# A nanobody against glutathione S-transferase

The surface of glutathione S-transferase that this nanobody covered is built from helices and neighbouring loops, with aromatic and aliphatic side chains lying among polar and charged ones. All structures here were computed, and every change in binding reflects a prediction about the interface rather than a measurement.

Target sequence: MSLNPIYLYVGADYVSAFAMSAFVALKEKGLRFELRTVDLKNKEQHSSAYREISITRRIPTLLHGDFALSESSAIAEYLDEVYPTPKHATVLPADREMRALARQLQAWIRSDFMPLKSERQADRIYFPESVKPLSEPAQLACDKLLAAADQLIRDDRYGVFGDWCIADTDFALMLNRLVACGDPVPPKIVRYIERQWSRSSVQQWVNQVRG

Starting nanobody: QVQLVESGGGLVQAGDSLRLSCAASGRTSSVKIMAWFRQAPGKEREFVAAIKVNLLLPYYADSVRGRFTISKDNAKNTVNLRMNSLKSEDTAIYYCAALEGDDSSSIPDEDEYDYWGQGTQVTVSS

A model of the two together, with the target as the first chain:
């Protein structure tokens, strides 16, 4: 492990939620890596060169020596396995049941809420222009998300499952789609987003120069 | 020392959109919060929106929520206020303000801001 280089391939616009998740995982583990960009606007992800790197042709893709892995949740699991405690902080909960619930949250965010994600895309965090009221299907998805957040988030806990884990970054990003666009969000949930966004790992992504 | 310069004000019709920009210059690395305030004739200056610039987290007054959006353009080092669905009651002088070195989780009161711009007039006619 010690001499294998780590590269993370992300979209050149730095707006993808999943690219952010992989970036944060690497930073939280204190791993040295090189960030490389893929020009999605000009369809570089479909180039023959990128196909040789990424079986899924998607971003993010981790390159660890000769090993290539896409899907941000798979990347986080791989990094915890290859770079375990105590030498490196974990990004998933140590407790087996909490770790399973973290995976459930990550998978749920990925697989659900499509009407909301269509109307509050992740790039709106950085470019909040032309905000329209949520459609009825998007409002229902928003209500579902906020109800879950109200149950999971507590002011007396840093993260949903206790200490910080990568699912907190993913969940906060999903919720911040609403805050960035000026949708009403309860103060408890805003405080949760703020403490997640205050992490140095998150700030390094959020403060990338875009445009 | 930080200097703030507002631009983008003007006369518009009710229902129109307008974008204000606040350019920050000088020792801006210590600025943690930038905000917009407004003062209508005969009224106290009131909070409109703020952004915690390192977090990109916006905060809005209830009267503008859903109509206004605040954002930071890191390339141009500007903070923008996009104002949609303007109403006659939005008529005011709009001021940009900045606060250094505050790591508080709350949005500061008006008297806590370190730097202020000169203001830009927005007039919304019916």
């Amino acid at each position: 492990m010690s001499l294998n280089p780590i590269y993370l391939y992300v979209g050149a616009d730095y707006v993808s939620a999943f690219a952010m998740s992989a970036f944060v995982a690497l930073k939280e583990k204190g791993l040295r890596f090189e960030l490389r960009t893929v020009d999605l606007k000009n369809k570089e992800q479909h180039s023959s060169a990128y196909r040789e790197i990424s079986i899924t042709r998607r971003i993010p893709t981790l390159l660890h020596g000769d090993f290539a892995l896409s899907e941000s949740s798979a990347i986080a699991e791989y990094l915890d396995e290859v770079y375990p405690t105590p030498k490196h902080a974990t990004v998933l909960p140590a407790d087996r049941e909490m770790r399973a619930l973290a995976r459930q949250l990550q998978a749920w965010i990925r697989s659900d809420f499509m009407p909301l994600k269509s109307e509050r895309q992740a790039d709106r965090i950085y470019f909040p222009e032309s905000v329209k009221p949520l459609s009825e299907p998007a409002q229902l998805a928003c209500d579902k998300l906020l109800a879950a957040a109200d149950q999971l988030i507590r002011d007396d806990r840093y993260g949903v499952f206790g200490d910080w884990c990568i699912a907190d970054t993913d969940f906060a990003l999903m919720l911040n789609r609403l805050v960035a666009c000026g949708d009403p969000v309860p103060p408890k949930i805003v405080r949760y987003i703020e403490r997640q966004w205050s992490r140095s790992s998150v700030q390094q992504w959020v403060n990338q120069v875009r445009g | 020392q930080v200097q703030l310069v507002e631009s983008g004000g003007g006369l518009v019709q009710a229902g129109d959109s307008l974008r204000l920009s606040c350019a920050a210059s000088g020792r801006t690395s210590s600025v943690k919060i930038m905000a917009w305030f407004r003062q209508a004739p005969g009224k106290e200056r009131e909070f409109v929106a703020a952004i915690k610039v390192n977090l990109l987290l916006p905060y809005y007054a209830d009267s503008v929520r859903g109509r206004f959006t605040i954002s930071k353009d890191n390339a141009k080092n500007t903070v923008n206020l996009r104002m949609n669905s303007l109403k006659s009651e939005d008529t005011a002088i709009y001021y940009c303000a900045a606060l250094e070195g505050d790591d508080s989780s709350s949005i500061p009161d008006e008297d806590e801001y370190d730097y202020w711009g000169q203001g830009t007039q927005v007039t919304v006619s019916s």

Residues are numbered sequentially along each chain, not by an antibody scheme. At the start, the binder touched the target mainly through CDR2 and the adjoining framework. Each candidate was made from, and compared with, the best design so far, called the parent.

## K52→H + N54→Y

In CDR2, K52 formed a salt bridge with target E194, and N54 shared a backbone hydrogen bond with target N207. Binding-wise, this candidate was predicted to be severely impaired. It had no reliable pose. Histidine is shorter than lysine and mostly uncharged, so the salt bridge may have failed, although the bulky tyrosine could also have contributed.

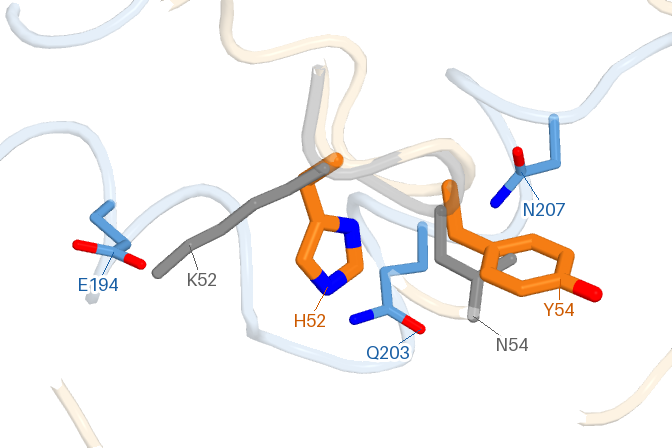
K52→H + N54→Y overlaid on the parent's pose by target E194, Q203 and N207, with old side chains gray, new ones orange and target residues blue. Throughout, dashed lines are the polar contacts of just the one model drawn; the text follows the consensus of the predictions, so the two can differ.

## L56→T + L57→Y

L56 lay against target Y126 and V206, and its CDR2 neighbour L57 against target E194. Placed in the parent, these mutations shifted predicted binding sharply for the worse. No dependable pose emerged. Threonine offers less nonpolar surface than leucine, and tyrosine brings a hydroxyl that is costly to bury, so either could have been responsible.

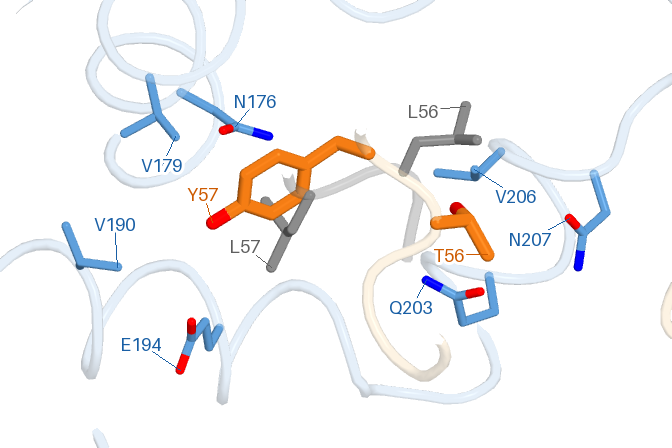
L56→T + L57→Y near target N176, V179, V190, E194 and V206.

## K52→H + S105→R

K52 paired with target E194, which S105 in CDR3 only grazed. With these mutations introduced, predicted affinity fell steeply. The binder could not be placed with confidence. Both candidates with H52 had now fared badly, which suggested that the lysine mattered, though it was never changed alone.

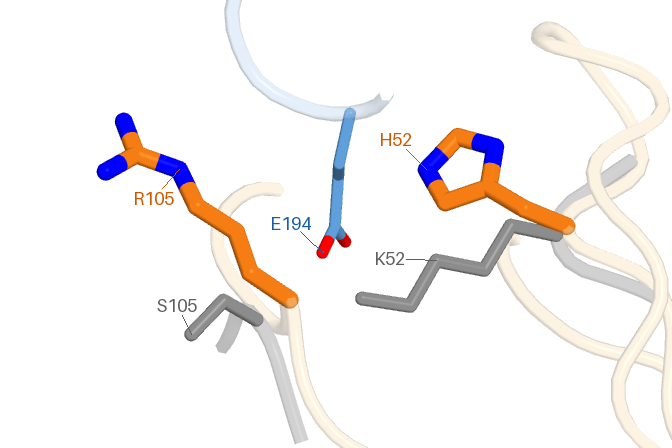
K52→H + S105→R overlaid on the parent's pose beside target E194.

## N54→Q + L55→T

N54 had its backbone bond to target N207, while L55 rested on target W197 and Q203. The pair left the nanobody a much weaker binder in the prediction. Its pose was uncertain. A short, polar threonine probably covers tryptophan less well than leucine does, but the glutamine's share could not be separated.

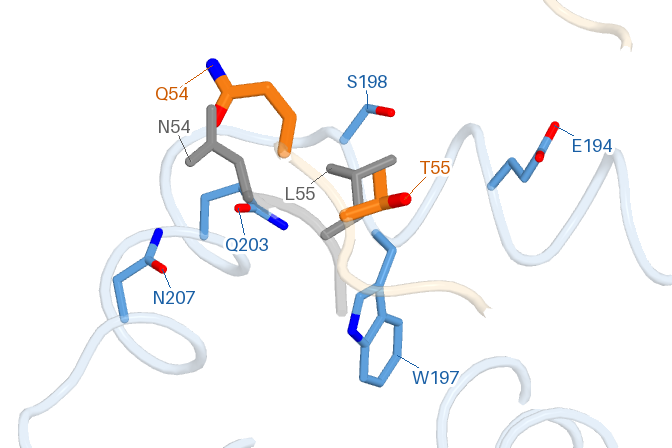
N54→Q + L55→T near target E194, W197, S198, Q203 and N207.

## L55→G + E112→A

L55 covered target W197 and Q203, whereas E112 in CDR3 had no persistent contact. Modelled binding was heavily impaired. There was no trustworthy pose to inspect. Glycine removes the side chain and loosens the backbone, making position 55 the likelier cause.

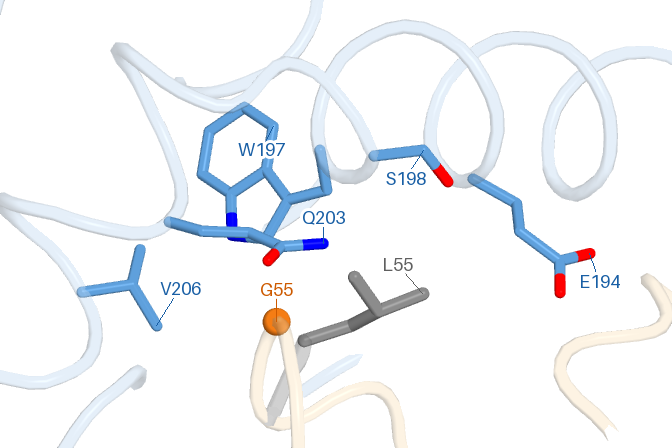
L55→G overlaid on the parent's pose near target W197, Q203 and V206.

## L57→F + P58→Y

In CDR2, L57 touched target E194, and P58 sat on target V179 and A180. In the parent, these mutations shifted predicted binding favorably, and the candidate became the new parent.

F57 reached target N176, V179, V190, I193, E194 and W197. Y58 lay against target P128 and A180 and hydrogen-bonded to the backbone of target I125. Binder L55 gained backbone hydrogen bonds with target W197 and Q203, while K52 lost its packing on target E194, and N54 and N74 lost their hydrogen bonds to the target. The phenyl ring seemed to fill a largely hydrophobic hollow, with the tyrosine adding a polar anchor, but neither could be credited alone.

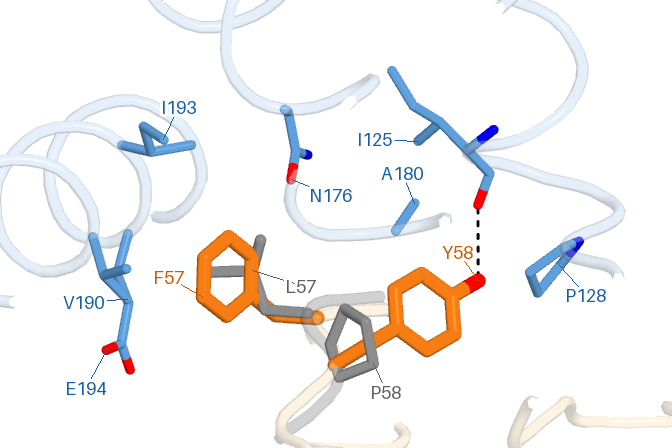
L57→F + P58→Y among target I125, P128, N176, A180, V190, I193 and E194.

## F57→V + Y58→V

F57 occupied the hollow by target V190, I193 and W197, and Y58 linked target I125, P128 and A180. With valines introduced, computed affinity dropped greatly. No convincing pose remained. Valine is hydrophobic, but probably too short to fill either space, and its side chain cannot hydrogen-bond.

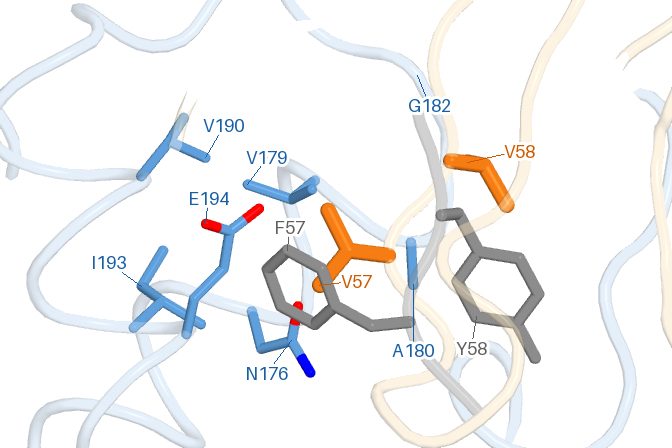
F57→V + Y58→V near target N176, V179, A180, V190 and I193.

## L55→R + Y58→P

L55 now rested on target E194, W197, S198 and Q203, and Y58 bonded to the backbone of target I125. The mutations left a far weaker predicted binder. Its placement was unreliable. Restoring proline removed the tyrosine's hydroxyl, while arginine put a long, charged chain where a compact nonpolar one had fitted, and both may have hurt.

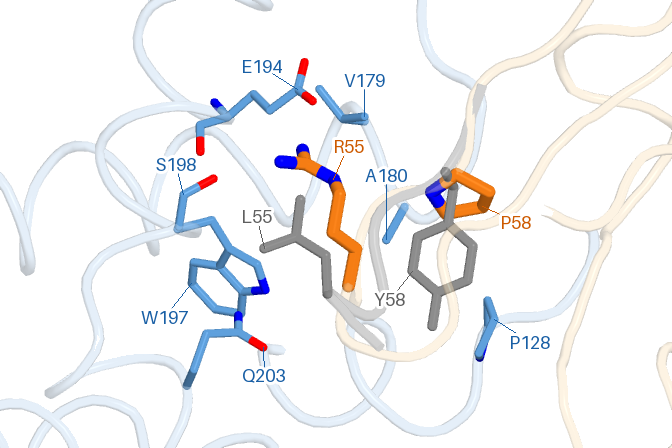
L55→R + Y58→P overlaid on the parent's pose near target P128, A180, W197 and Q203.

## F57→M + Y58→L

F57 spanned the hollow from target N176 to W197, and Y58 met target I125, P128 and A180. In binding terms, the candidate was predicted to be greatly impaired.

M57 kept target I193, E194 and W197 but missed N176, V179 and V190. L58 kept target P128 and A180 without the hydrogen bond. Binder L55 also lost its packing on target W197 and its hold on Q203. Flexible nonpolar chains apparently could not replace the rings in seating the loop.

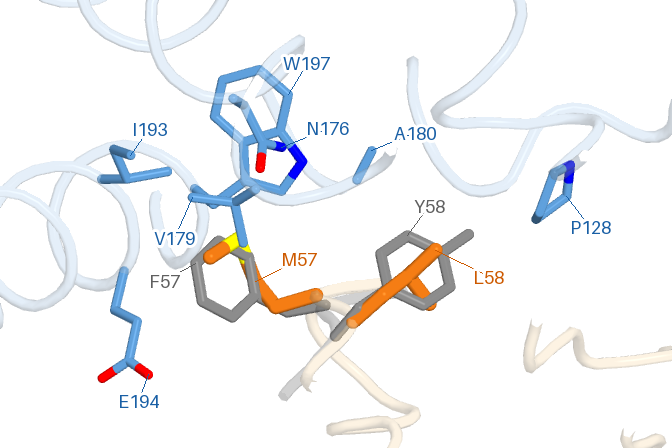
F57→M + Y58→L near target P128, V179, A180, I193 and W197.

## L55→I + Y58→P

L55 lay across target E194, W197, S198 and Q203, while Y58 was anchored at target I125 and P128. Placed in the parent, this pair shifted modelled binding unfavorably.

I55 retained target E194 and Q203 but lost W197 and S198, and P58 returned to target V179 and A180. Binder L56 lost target Y126 and F57 lost target N176, although framework R65 and T69 picked up target D183 and C181. The decline was milder than with L55→R + Y58→P, so isoleucine appeared to suit position 55 better than arginine.

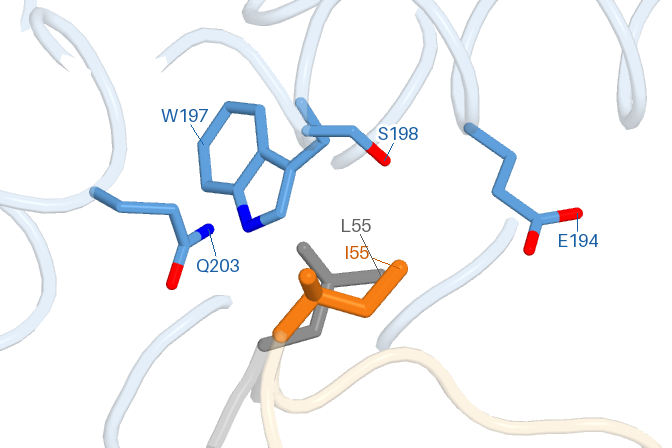
L55→I beside target E194, W197, S198 and Q203.

## N54→K + E100→L

N54 by now only brushed target Q203 and N207, and E100 in CDR3 made no lasting contact. With these mutations introduced, predicted affinity rose, and both were carried forward.

K54 remained just as peripheral, L100 had no stable contact, and K52 regained its packing on target E194. The contacts did not clearly explain the gain. An effect of net charge or loop shape was possible.

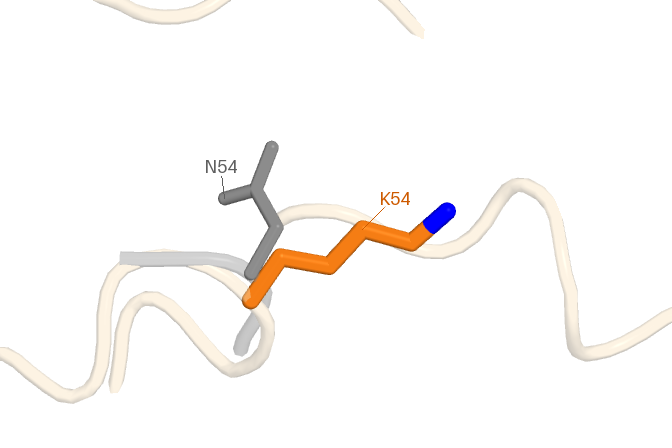
N54→K, with no target residue close enough to be drawn.

## S104→T + E112→A

In CDR3, S104 skimmed target E194, and E112 had no regular partner. The changes left an about equally good predicted binder, and the parent was kept. Neither new residue held a contact. This tolerance of A112 supported the idea that glycine had caused the earlier loss with L55→G + E112→A, albeit in a different parent.

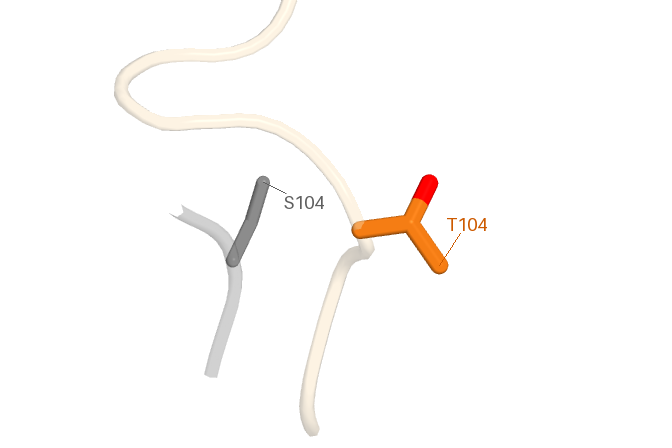
S104→T, with the parent overlaid on the new pose and no target residue close enough to be drawn.

## I33→V + I107→V

Neither I33 in CDR1 nor I107 in CDR3 consistently touched the target. Predicted binding was essentially unchanged, so the parent stayed. The valines also remained out of contact. K52 lost its packing on target E194, which suggested that this packing, as distinct from the salt bridge, counted for little.

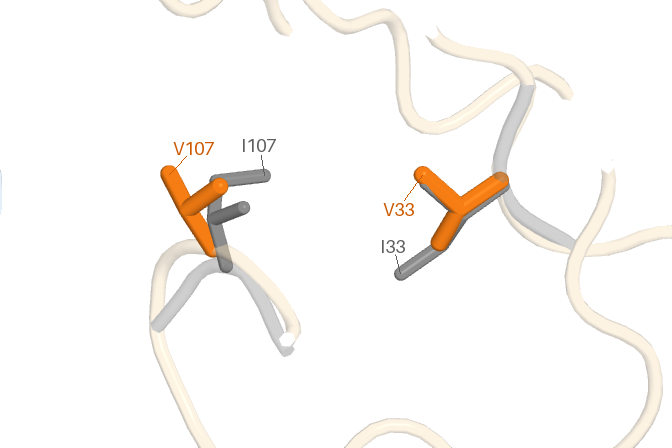
I33→V + I107→V, with no target residue close enough to be drawn.

## L55→W + Y58→I

L55 fitted against target E194, W197, S198 and Q203, and Y58 bonded to target I125 beside P128 and A180. In the parent, these mutations moved computed binding strongly in the unfavorable direction. No credible pose was found. Tryptophan may have been too bulky for the leucine's place, and isoleucine lacked the tyrosine's reach and hydroxyl.

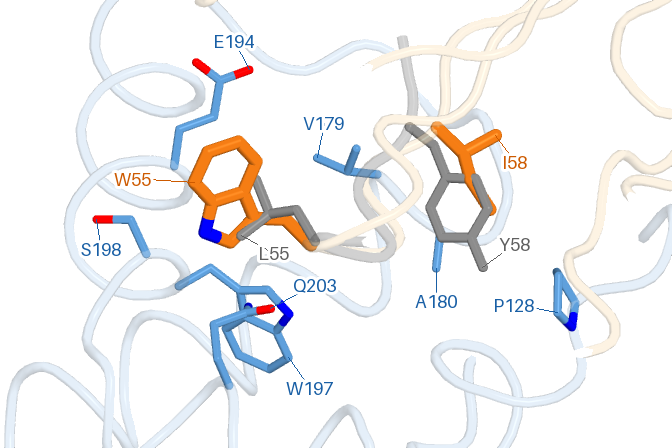
L55→W + Y58→I near target P128, A180, W197 and Q203.

## L99→S + S105→D

In CDR3, L99 had no sustained contact, and S105 lightly touched target E194. With the pair introduced, modelled affinity increased, and the candidate became the parent.

D105 settled against target R191, while S99 stayed out of contact. An acid beside arginine is plausibly favorable, although no salt bridge was identified and the serine might have acted through loop shape. Binder D102 also came near target E194, a potentially repulsive pairing.

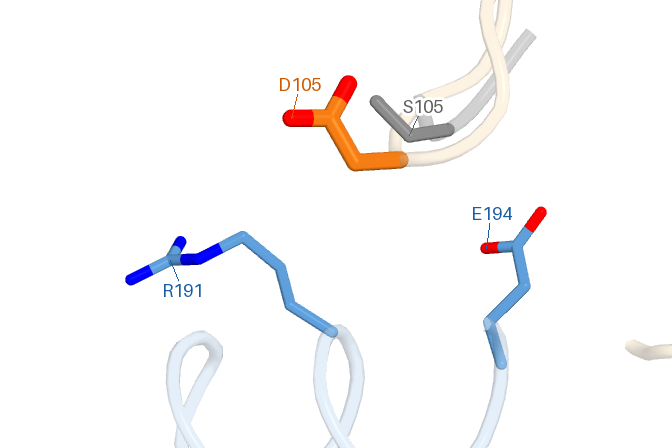
S105→D beside target R191 and E194.

## What this target wants

That candidate was the best overall, with a confidently modelled interface and far better predicted binding than the start. It carried N54→K + L57→F + P58→Y + L99→S + E100→L + S105→D.

Final nanobody: QVQLVESGGGLVQAGDSLRLSCAASGRTSSVKIMAWFRQAPGKEREFVAAIKVKLLFYYYADSVRGRFTISKDNAKNTVNLRMNSLKSEDTAIYYCAASLGDDSDSIPDEDEYDYWGQGTQVTVSS

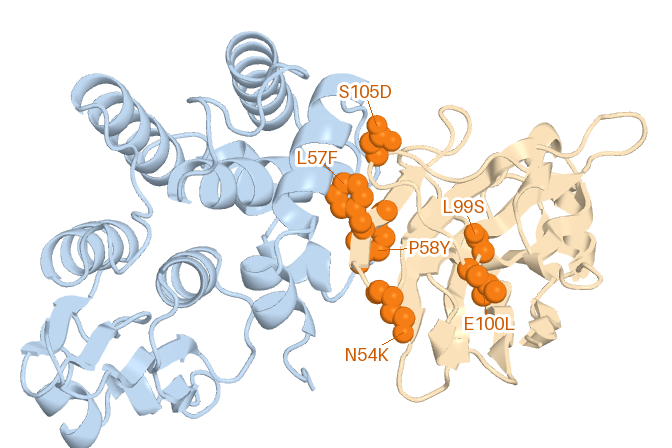
The final complex, with the target pale blue, the binder pale orange and side chains that differ from the start as orange spheres.

The predictions favored an interface carried by CDR2. They preferred phenylalanine at binder position 57, in the hollow around target V179, V190, I193 and W197, together with tyrosine at 58, reaching the backbone of target I125. They also favored keeping leucine at 55 against target W197 and Q203, leucine at 56 against target Y126 and V206, and lysine at 52 opposite target E194. Binder Y59 added a hydrogen bond to that glutamate, and the framework lay along the target loops around P128 and G182.

At the edge, the predictions favored designs with lysine at 54 and an aspartate at 105 near target R191, and tolerated modest changes at 33, 104, 107 and 112. Because mutations always came in pairs, each single-position preference remains an inference. The predictions argued against histidine at 52, threonine at 56, any tested replacement of L55, and exchanging the rings at 57 and 58 for smaller, nonaromatic side chains.